Q: How does this starting minibinder sit on protein E6 of human papillomavirus 31?

Target: MFKNPAERPRKLHELSSALEIPYDELRLNCVYCKGQLTETEVLDFAFTDLTIVYRDDTPHGVCTKCLRFYSKVSEFRWYRYSVYGTTLEKLTNKGICDLLIRCITCQRPLCPEEKQRHLDKKKRFHNIGGRWTGRCIACWRRPRTETQV

Starting binder: NSMNDEELIAEGRRLLKPILKLYRKGELTPSKEFEPFFIKAVKNGGKLTDKQLIEFSKKVAEGQKELEEMHQ

Backbone model:
């Protein structure tokens, strides 16, 4: 599809724009299970703002099941430590609104309000393999039956 | 970083225990390529053979490289 690596869209919105195909018609396979993402999974992948992976010149994303599974594996494999937001700002020399912090469960980037909620509620951020994670609003009240940190 | 067989066995054993616990509770749905490992482990008292642990650890490492690429 995009044979020239320099011309490859890196993000799903760039792919959608380059092909002139809206998300509900966009066909994308999971890099892990090779299954076609459902319409909902394409939107979920878009919300993560993760980078498209190309295999055999074909763009790939990740389905919800595989993303949750490999995110949990990464958590067990690469957990380093947890810090409060004030310590996080000191360690990085940046305000938390200037940091990329993803949800540990769904990988979506946290908005400033979600970041501030951690400060307000005295909840820590987690370092997983050098990346910072917290919880988005949707995953904040996460049931025990889905994921557990 | 390539790991030798002993390191892969140790890593696989370390990861299998907590992940299998979540699988048994129904709190984690494994990716398709991993489900056979958990089925075998449940049948074998929560354990895998050394060969199975090496294979498990290699698949974990491969999947983590893909996840890392997506975070780039």
């Amino acid at each position: 599809m995009f044979k020239n690596p320099a011309e490859r869209p890196r993000k799903l919105h760039e792919l959608s724009s380059a092909l002139e195909i809206p998300y509900d018609e966009l066909r994308l396979n999971c890099v892990y299970c090779k299954g076609q993402l459902t319409e909902t999974e394409v939107l979920d992948f878009a919300f993560t703002d993760l980078t498209i992976v190309y295999r055999d010149d074909t763009p790939h994303g990740v389905c919800t099941k595989c993303l949750r599974f490999y995110s949990k594996v990464s958590e067990f494999r690469w957990y380093r430590y947890s810090v409060y937001g004030t310590t996080l700002e000191k360690l990085t020399n940046k305000g938390i609104c200037d940091l990329l912090i993803r949800c540990i469960t769904c990988q979506r980037p946290l908005c400033p309000e979600e970041k501030q909620r951690h400060l307000d509620k005295k909840k820590r951020f987690h370092n997983i393999g050098g990346r910072w994670t917290g919880r988005c609003i949707a995953c904040w009240r996460r049931p025990r039956t889905e994921t557990q940190v | 970083n390539s790991m030798n067989d002993e390191e892969l066995i140790a890593e696989g054993r370390r990861l299998l225990k907590p992940i299998l616990k979540l699988y048994r509770k129904g709190e984690l749905t494994p990716s398709k390529e991993f489900e056979p490992f958990f089925i075998k482990a449940v049948k074998n008292g929560g354990k895998l053979t050394d060969k199975q642990l090496i294979e498990f650890s290699k698949k974990v490492a491969e999947g983590q490289k893909e996840l890392e690429e997506m975070h780039q």

A: The binder's first helix lies against target F76 and R77, and the following loop and second helix cover target F69 and Y70. Its third helix runs from target V73 past Y32 to L50. The structures and outcomes here are all computed, so experiments might show different effects on binding.

Q: With that as the baseline, what does the binder mutation Q72→D do?

A: It is expected to reduce affinity. The terminal glutamine only grazes target R10 and T51, while aspartate makes a backbone hydrogen bond to R10. These contacts don't explain the decline.

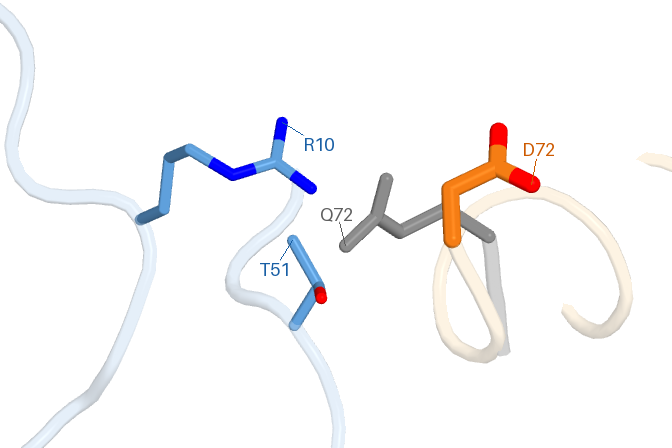
Q72→D beside target R10 and T51, with the old side chain gray, the new one orange and target residues blue. Each close-up shows one of several predicted models, with close polar atoms joined by dashes; the description keeps to bonds found in a majority of the models.

Q: What about Q64→S, in the third helix?

A: The prediction is that it probably reduces affinity. Glutamine hydrogen-bonds to target S74 and the Y70 backbone, whereas serine engages only target R77. It may be too short to fill the site.

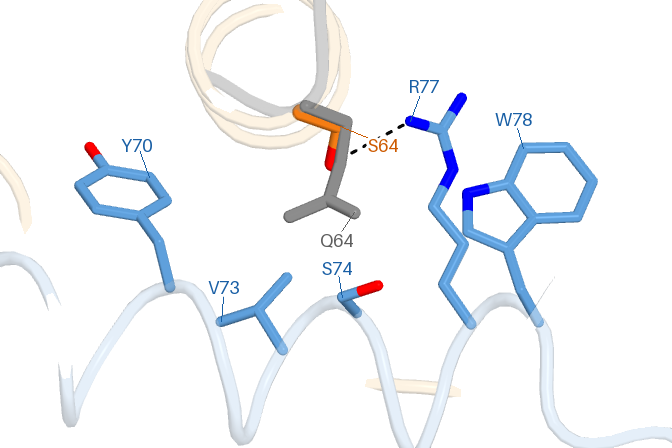
Q64→S with target Y70, S74 and R77.

Q: And a variant combining L15→E, P30→L, E33→W and F38→V?

A: Expected affinity falls sharply. The binder shifts toward target Y79, R80 and Y81, with position 15 leaving target F76 and positions 30 and 38 leaving F69. Lost hydrophobic packing is a plausible cause, though no single mutation can be blamed.

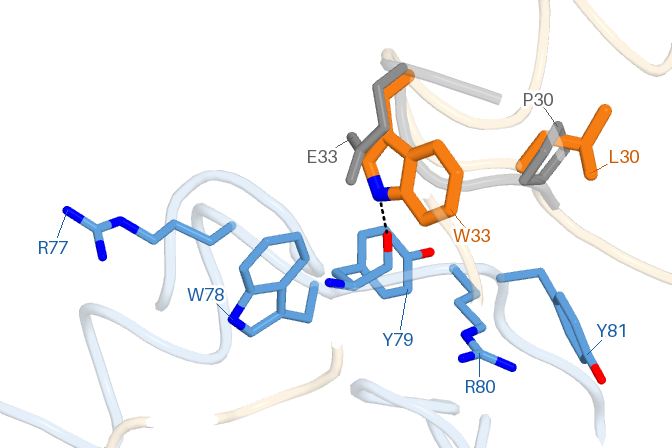
E33→W and P30→L near target Y79, R80 and Y81, with the old binder laid onto the new pose.

Q: Suppose P30→L comes with K32→Q, F38→Y and A61→D?

A: That set is expected to reduce affinity. Binder Y38 still meets target F69, and D61 gains a salt bridge to target R77. The loop's L30 loses proline's contact with F69, however, which may outweigh the gain.

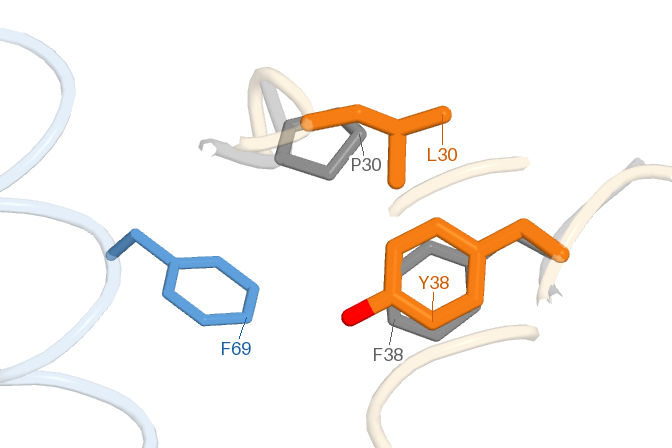
P30→L and F38→Y around target F69.

Q: How do L15→K, P18→V and F34→Y fare?

A: They are expected to reduce affinity greatly. Binder Y34 adds a hydrogen bond to target Y70, but K15 puts a positive charge beside target R77, and binder positions 15, 19 and 22 come off target F76. Repulsion and lost packing likely both contribute.

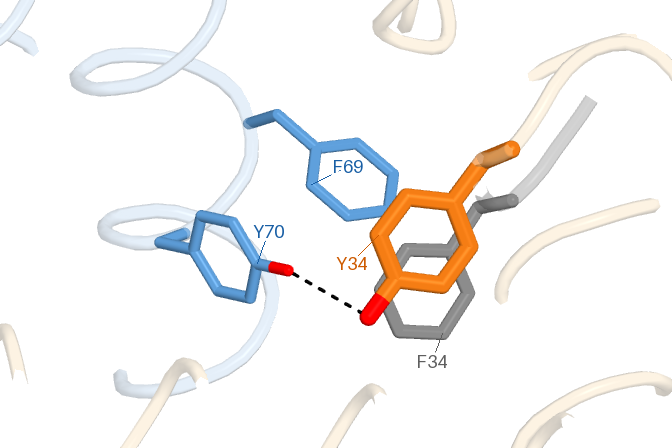
F34→Y with target F69 and Y70.

Q: What follows from I19→S, E27→H and S31→Q?

A: A large drop in predicted affinity. Small, polar S19 scarcely reaches target F76. Binder Q31 lies against target C66 and F69, but binder P30 and F38 lose F69, and E33 loses its bond to target Y70. The aromatic patch appears less well covered.

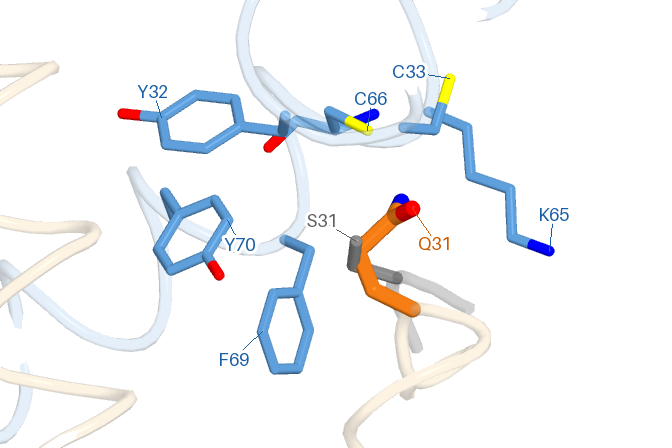
S31→Q near target C66, F69 and Y70.

Q: And H71→S alone?

A: It is expected to reduce affinity. At the end of the third helix, histidine rests against target L50, R102 and R131 and hydrogen-bonds to Q107. Serine manages only a backbone bond to R131, suggesting that reach matters here.

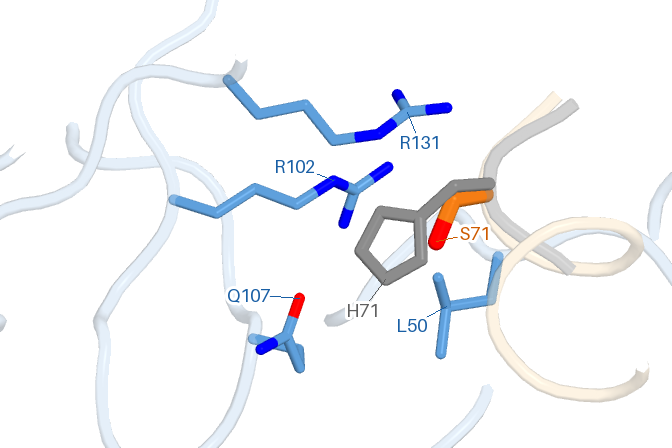
H71→S among target L50, R102, Q107 and R131.

Q: What happens with E27→R, Q64→M and L67→F?

A: This variant is expected to enhance affinity greatly, and it becomes the baseline. Binder M64 trades glutamine's hydrogen bonds for packing against target Y70, V73, S74 and W78. Binder F67 keeps leucine's contacts and adds target S71, S74 and Q107, while R27 merely brushes the target's tail. Fuller nonpolar packing by the third helix is the likely reason, though the mutations' shares can't be separated.

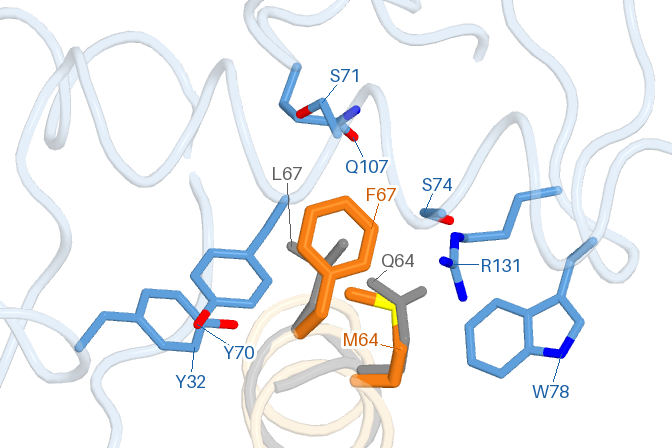
L67→F and Q64→M against target Y70, S71, S74, W78 and Q107.

Q: From there, what about E11→W, R14→Y, S31→V and M70→W?

A: Together they are expected to reduce affinity steeply. Binder W70 spreads further over the hydrophobic patch around target L50, but the first helix gives up E11's salt bridge to target R77 and R14's bond to the target F76 backbone. Binder E33 and M64 also lose target Y70. The added bulk apparently cannot compensate.

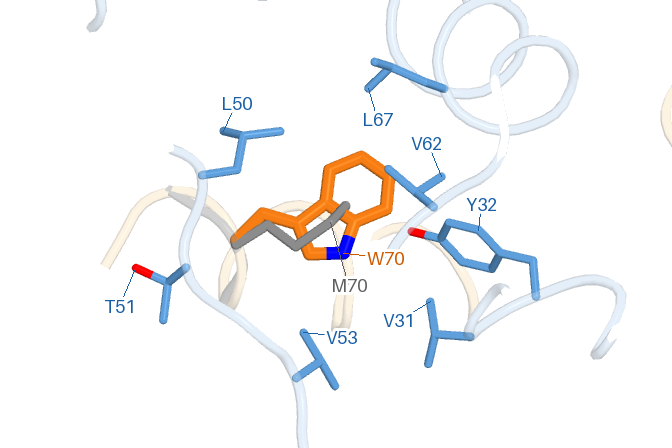
M70→W with target V31, Y32, L50, V53 and V62.

Q: How does H71→Q compare?

A: Expected affinity is about the same, so the baseline keeps histidine. Glutamine hydrogen-bonds to target R102 and Q107 and lies against R131, apparently supplying the polar reach that serine lacks.

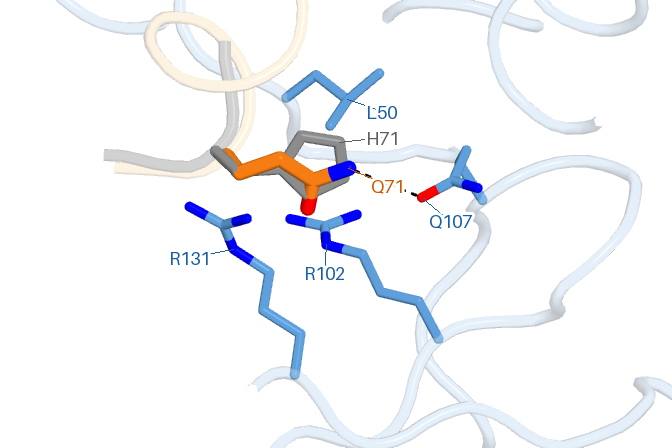
H71→Q among target L50, R102, Q107 and R131.

Q: And L15→W, L22→Y, R27→Q and E68→F?

A: A large reduction in affinity is expected. Binder Y22 and Q27 form hydrogen bonds with the target's tail, and F68 stays on target W78. But W15 loses target F76 and M64 loses target Y70, so tail contacts seem a poor exchange for central packing.

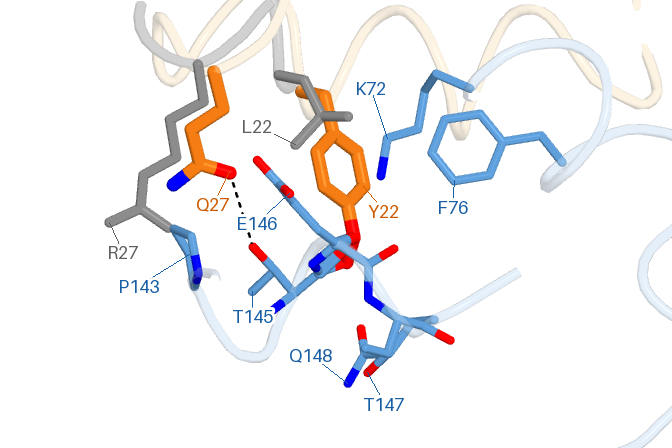
L22→Y and R27→Q near target K72, F76, P143 and T145.

Q: What do V60→I, K65→E and E66→I do in the third helix?

A: They leave predicted affinity essentially unchanged and are not kept. Binder I60 sits more snugly on target V73, and position 65 has no lasting contact either way. Binder I66 retains target V31 and Y32 but forfeits the salt bridge to R55. Gain and loss may cancel.

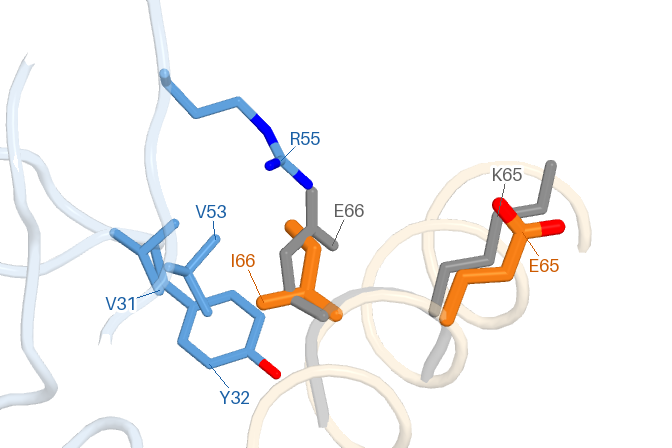
E66→I and K65→E with target V31, Y32 and R55.

Q: What if V60→I comes with S2→N, S31→A and A61→V?

A: That is expected to enhance affinity slightly, and all four mutations join the baseline. Binder A31 settles on target F69 and I60 on target V73, where their predecessors made only glancing contact. Binder N2 stays clear and V61 skims target R77, so the closer nonpolar fit at 31 and 60 may be what helps.

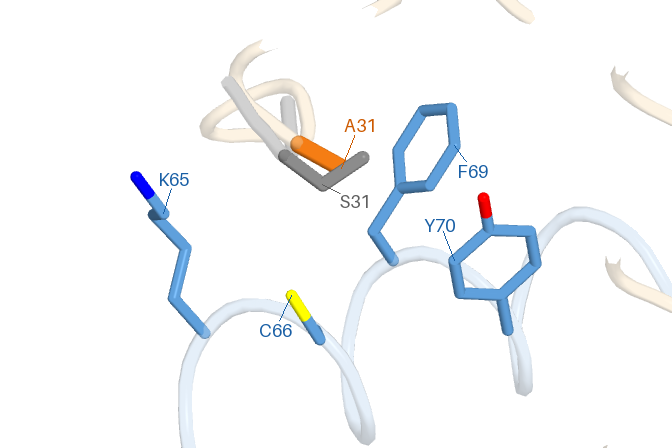
S31→A beside target K65, C66, F69 and Y70.

Q: How about L15→M, T29→W and E69→S?

A: This variant is expected to reduce affinity. Binder M15 and W29 keep the same partners, but S69 loses glutamate's salt bridge to target R55 and most of its contact with V53. That is a plausible cause, though it isn't isolated.

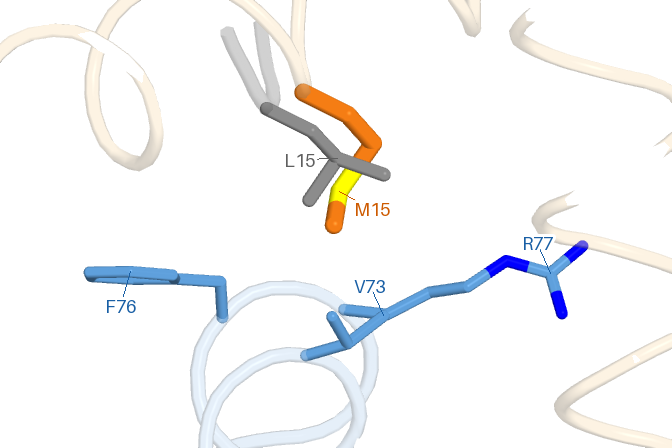
L15→M with target V73, F76 and R77.

Q: And R27→I, in the loop?

A: No real change in affinity is expected, and arginine stays. The contact simply moves from target T145 to E146, within the tail.

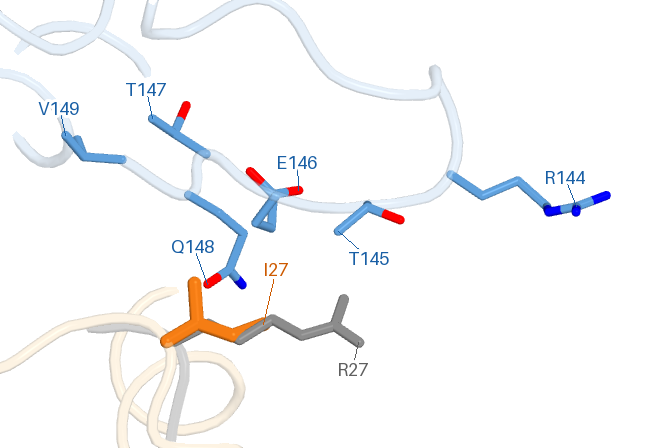
R27→I beside target residues R144 through V149.

Q: What does I19→L do?

A: It is expected to enhance affinity a little and is carried forward. This first-helix residue keeps target F76 and now reaches V73 too. The two side chains are the same size, so leucine's branching farther from the backbone presumably fits better.

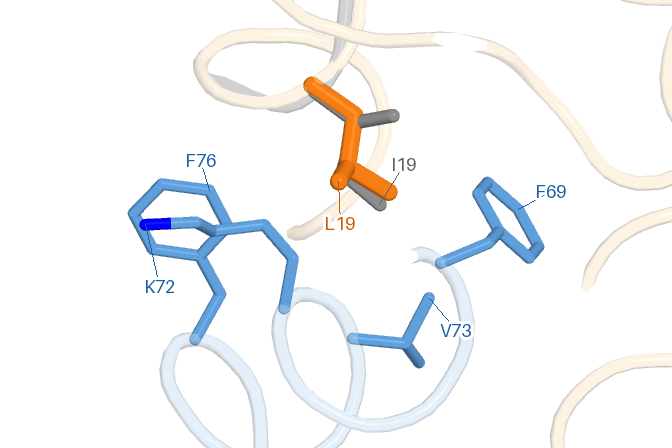
I19→L among target F69, K72, V73 and F76.

Q: What about L19→V, F67→L, M70→W and Q72→F?

A: Predicted affinity is greatly reduced. Binder V19 loses target V73, and binder L67 loses target S71, S74 and Q107. Binder W70 packs broadly but lacks the backbone bond to target T51, while F72 leaves target R10 for R131. Shrinking positions 19 and 67 may be much of the cost.

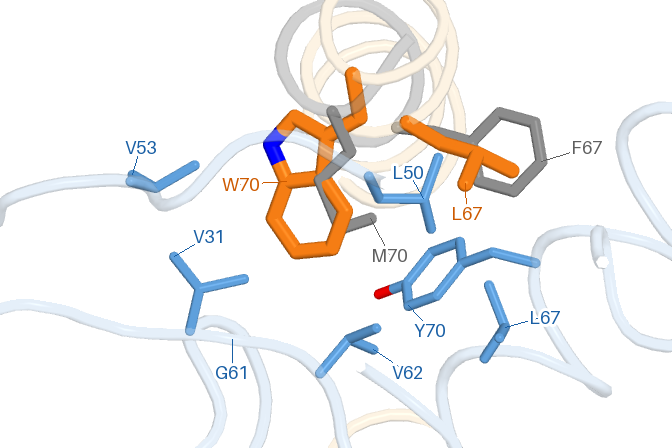
M70→W and F67→L with target V31, L50, V53, V62 and Y70.

Q: And P18→L, E66→W and M70→S?

A: Affinity is expected to hold roughly steady, and the baseline stands. Binder L18 still meets target F76, and W66 lies on target V31, Y32 and R55 without the salt bridge. Binder S70 sheds methionine's packing but keeps the backbone bond to target T51. Those side-chain contacts may be dispensable, or the mutations may offset each other.

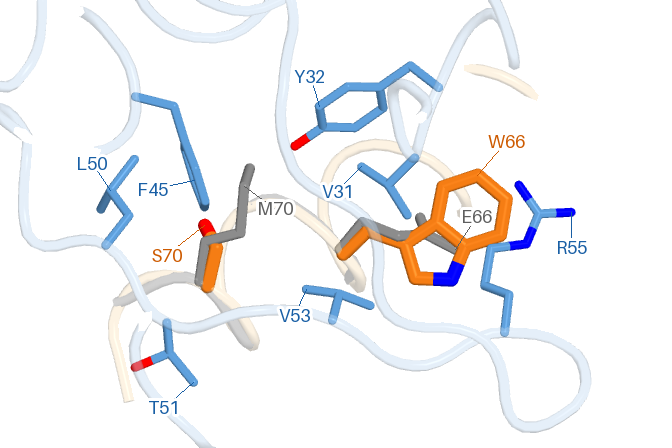
E66→W and M70→S near target V31, Y32, T51 and R55.

Q: What does M70→Y do on its own?

A: It is expected to be about neutral for affinity, so methionine remains. Tyrosine keeps the bond to target T51, adds one to Y32 and reaches target V53 and L67. Meanwhile binder F67 loses target Q107, perhaps part of why nothing is gained.

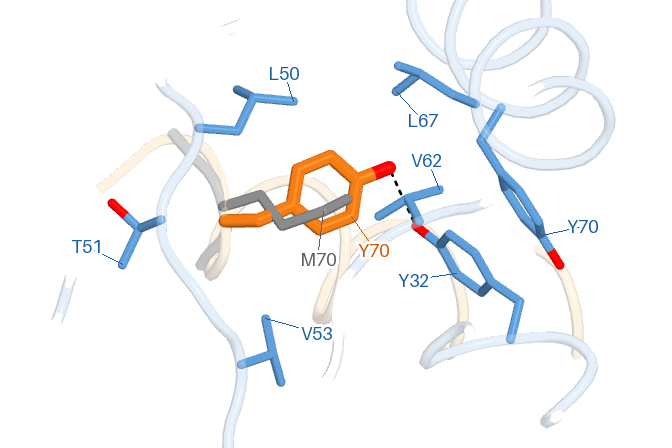
M70→Y with target Y32, L50, T51, V53 and L67.

Q: Which design comes out best overall?

A: The one carrying S2→N, I19→L, E27→R, S31→A, V60→I, A61→V, Q64→M and L67→F. Its expected affinity is far above the start's, and its interface is modelled with confidence.

Its sequence: NNMNDEELIAEGRRLLKPLLKLYRKGRLTPAKEFEPFFIKAVKNGGKLTDKQLIEFSKKIVEGMKEFEEMHQ

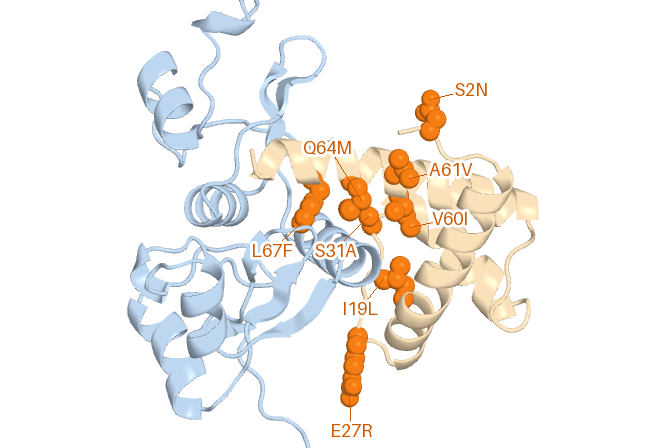
The whole final complex, with the target pale blue, the binder pale orange and side chains that differ from the start as orange spheres.

Q: So what does this target want from a binder?

A: The predictions favor close nonpolar packing along the target helix bearing F69, Y70, V73 and F76. Binder M64 and F67, a flexible hydrophobe and an aromatic ring, feature in the largest gain. Leucine at 19 refines the fit, as may a small alanine at 31 and isoleucine at 60, while binder L15, P30, F34 and F38 cover the target's rings.

Around that core, they favor a polar side chain at binder 71 long enough to reach target Q107, either histidine or glutamine. The best design also keeps binder E11 and E69 opposite target R77 and R55, and a backbone bond from binder 70 to target T51. Binder positions 27, 66 and 70 tolerate some variety, although both variants with tryptophan at 70 fare badly in combination.

The predictions argue against serine at binder 71 and probably at 64. On the evidence of combined mutations, they also disfavor charge at 15, smaller side chains at 19, leucine at 30, and gaining contacts with the target's tail at the expense of its aromatic patch.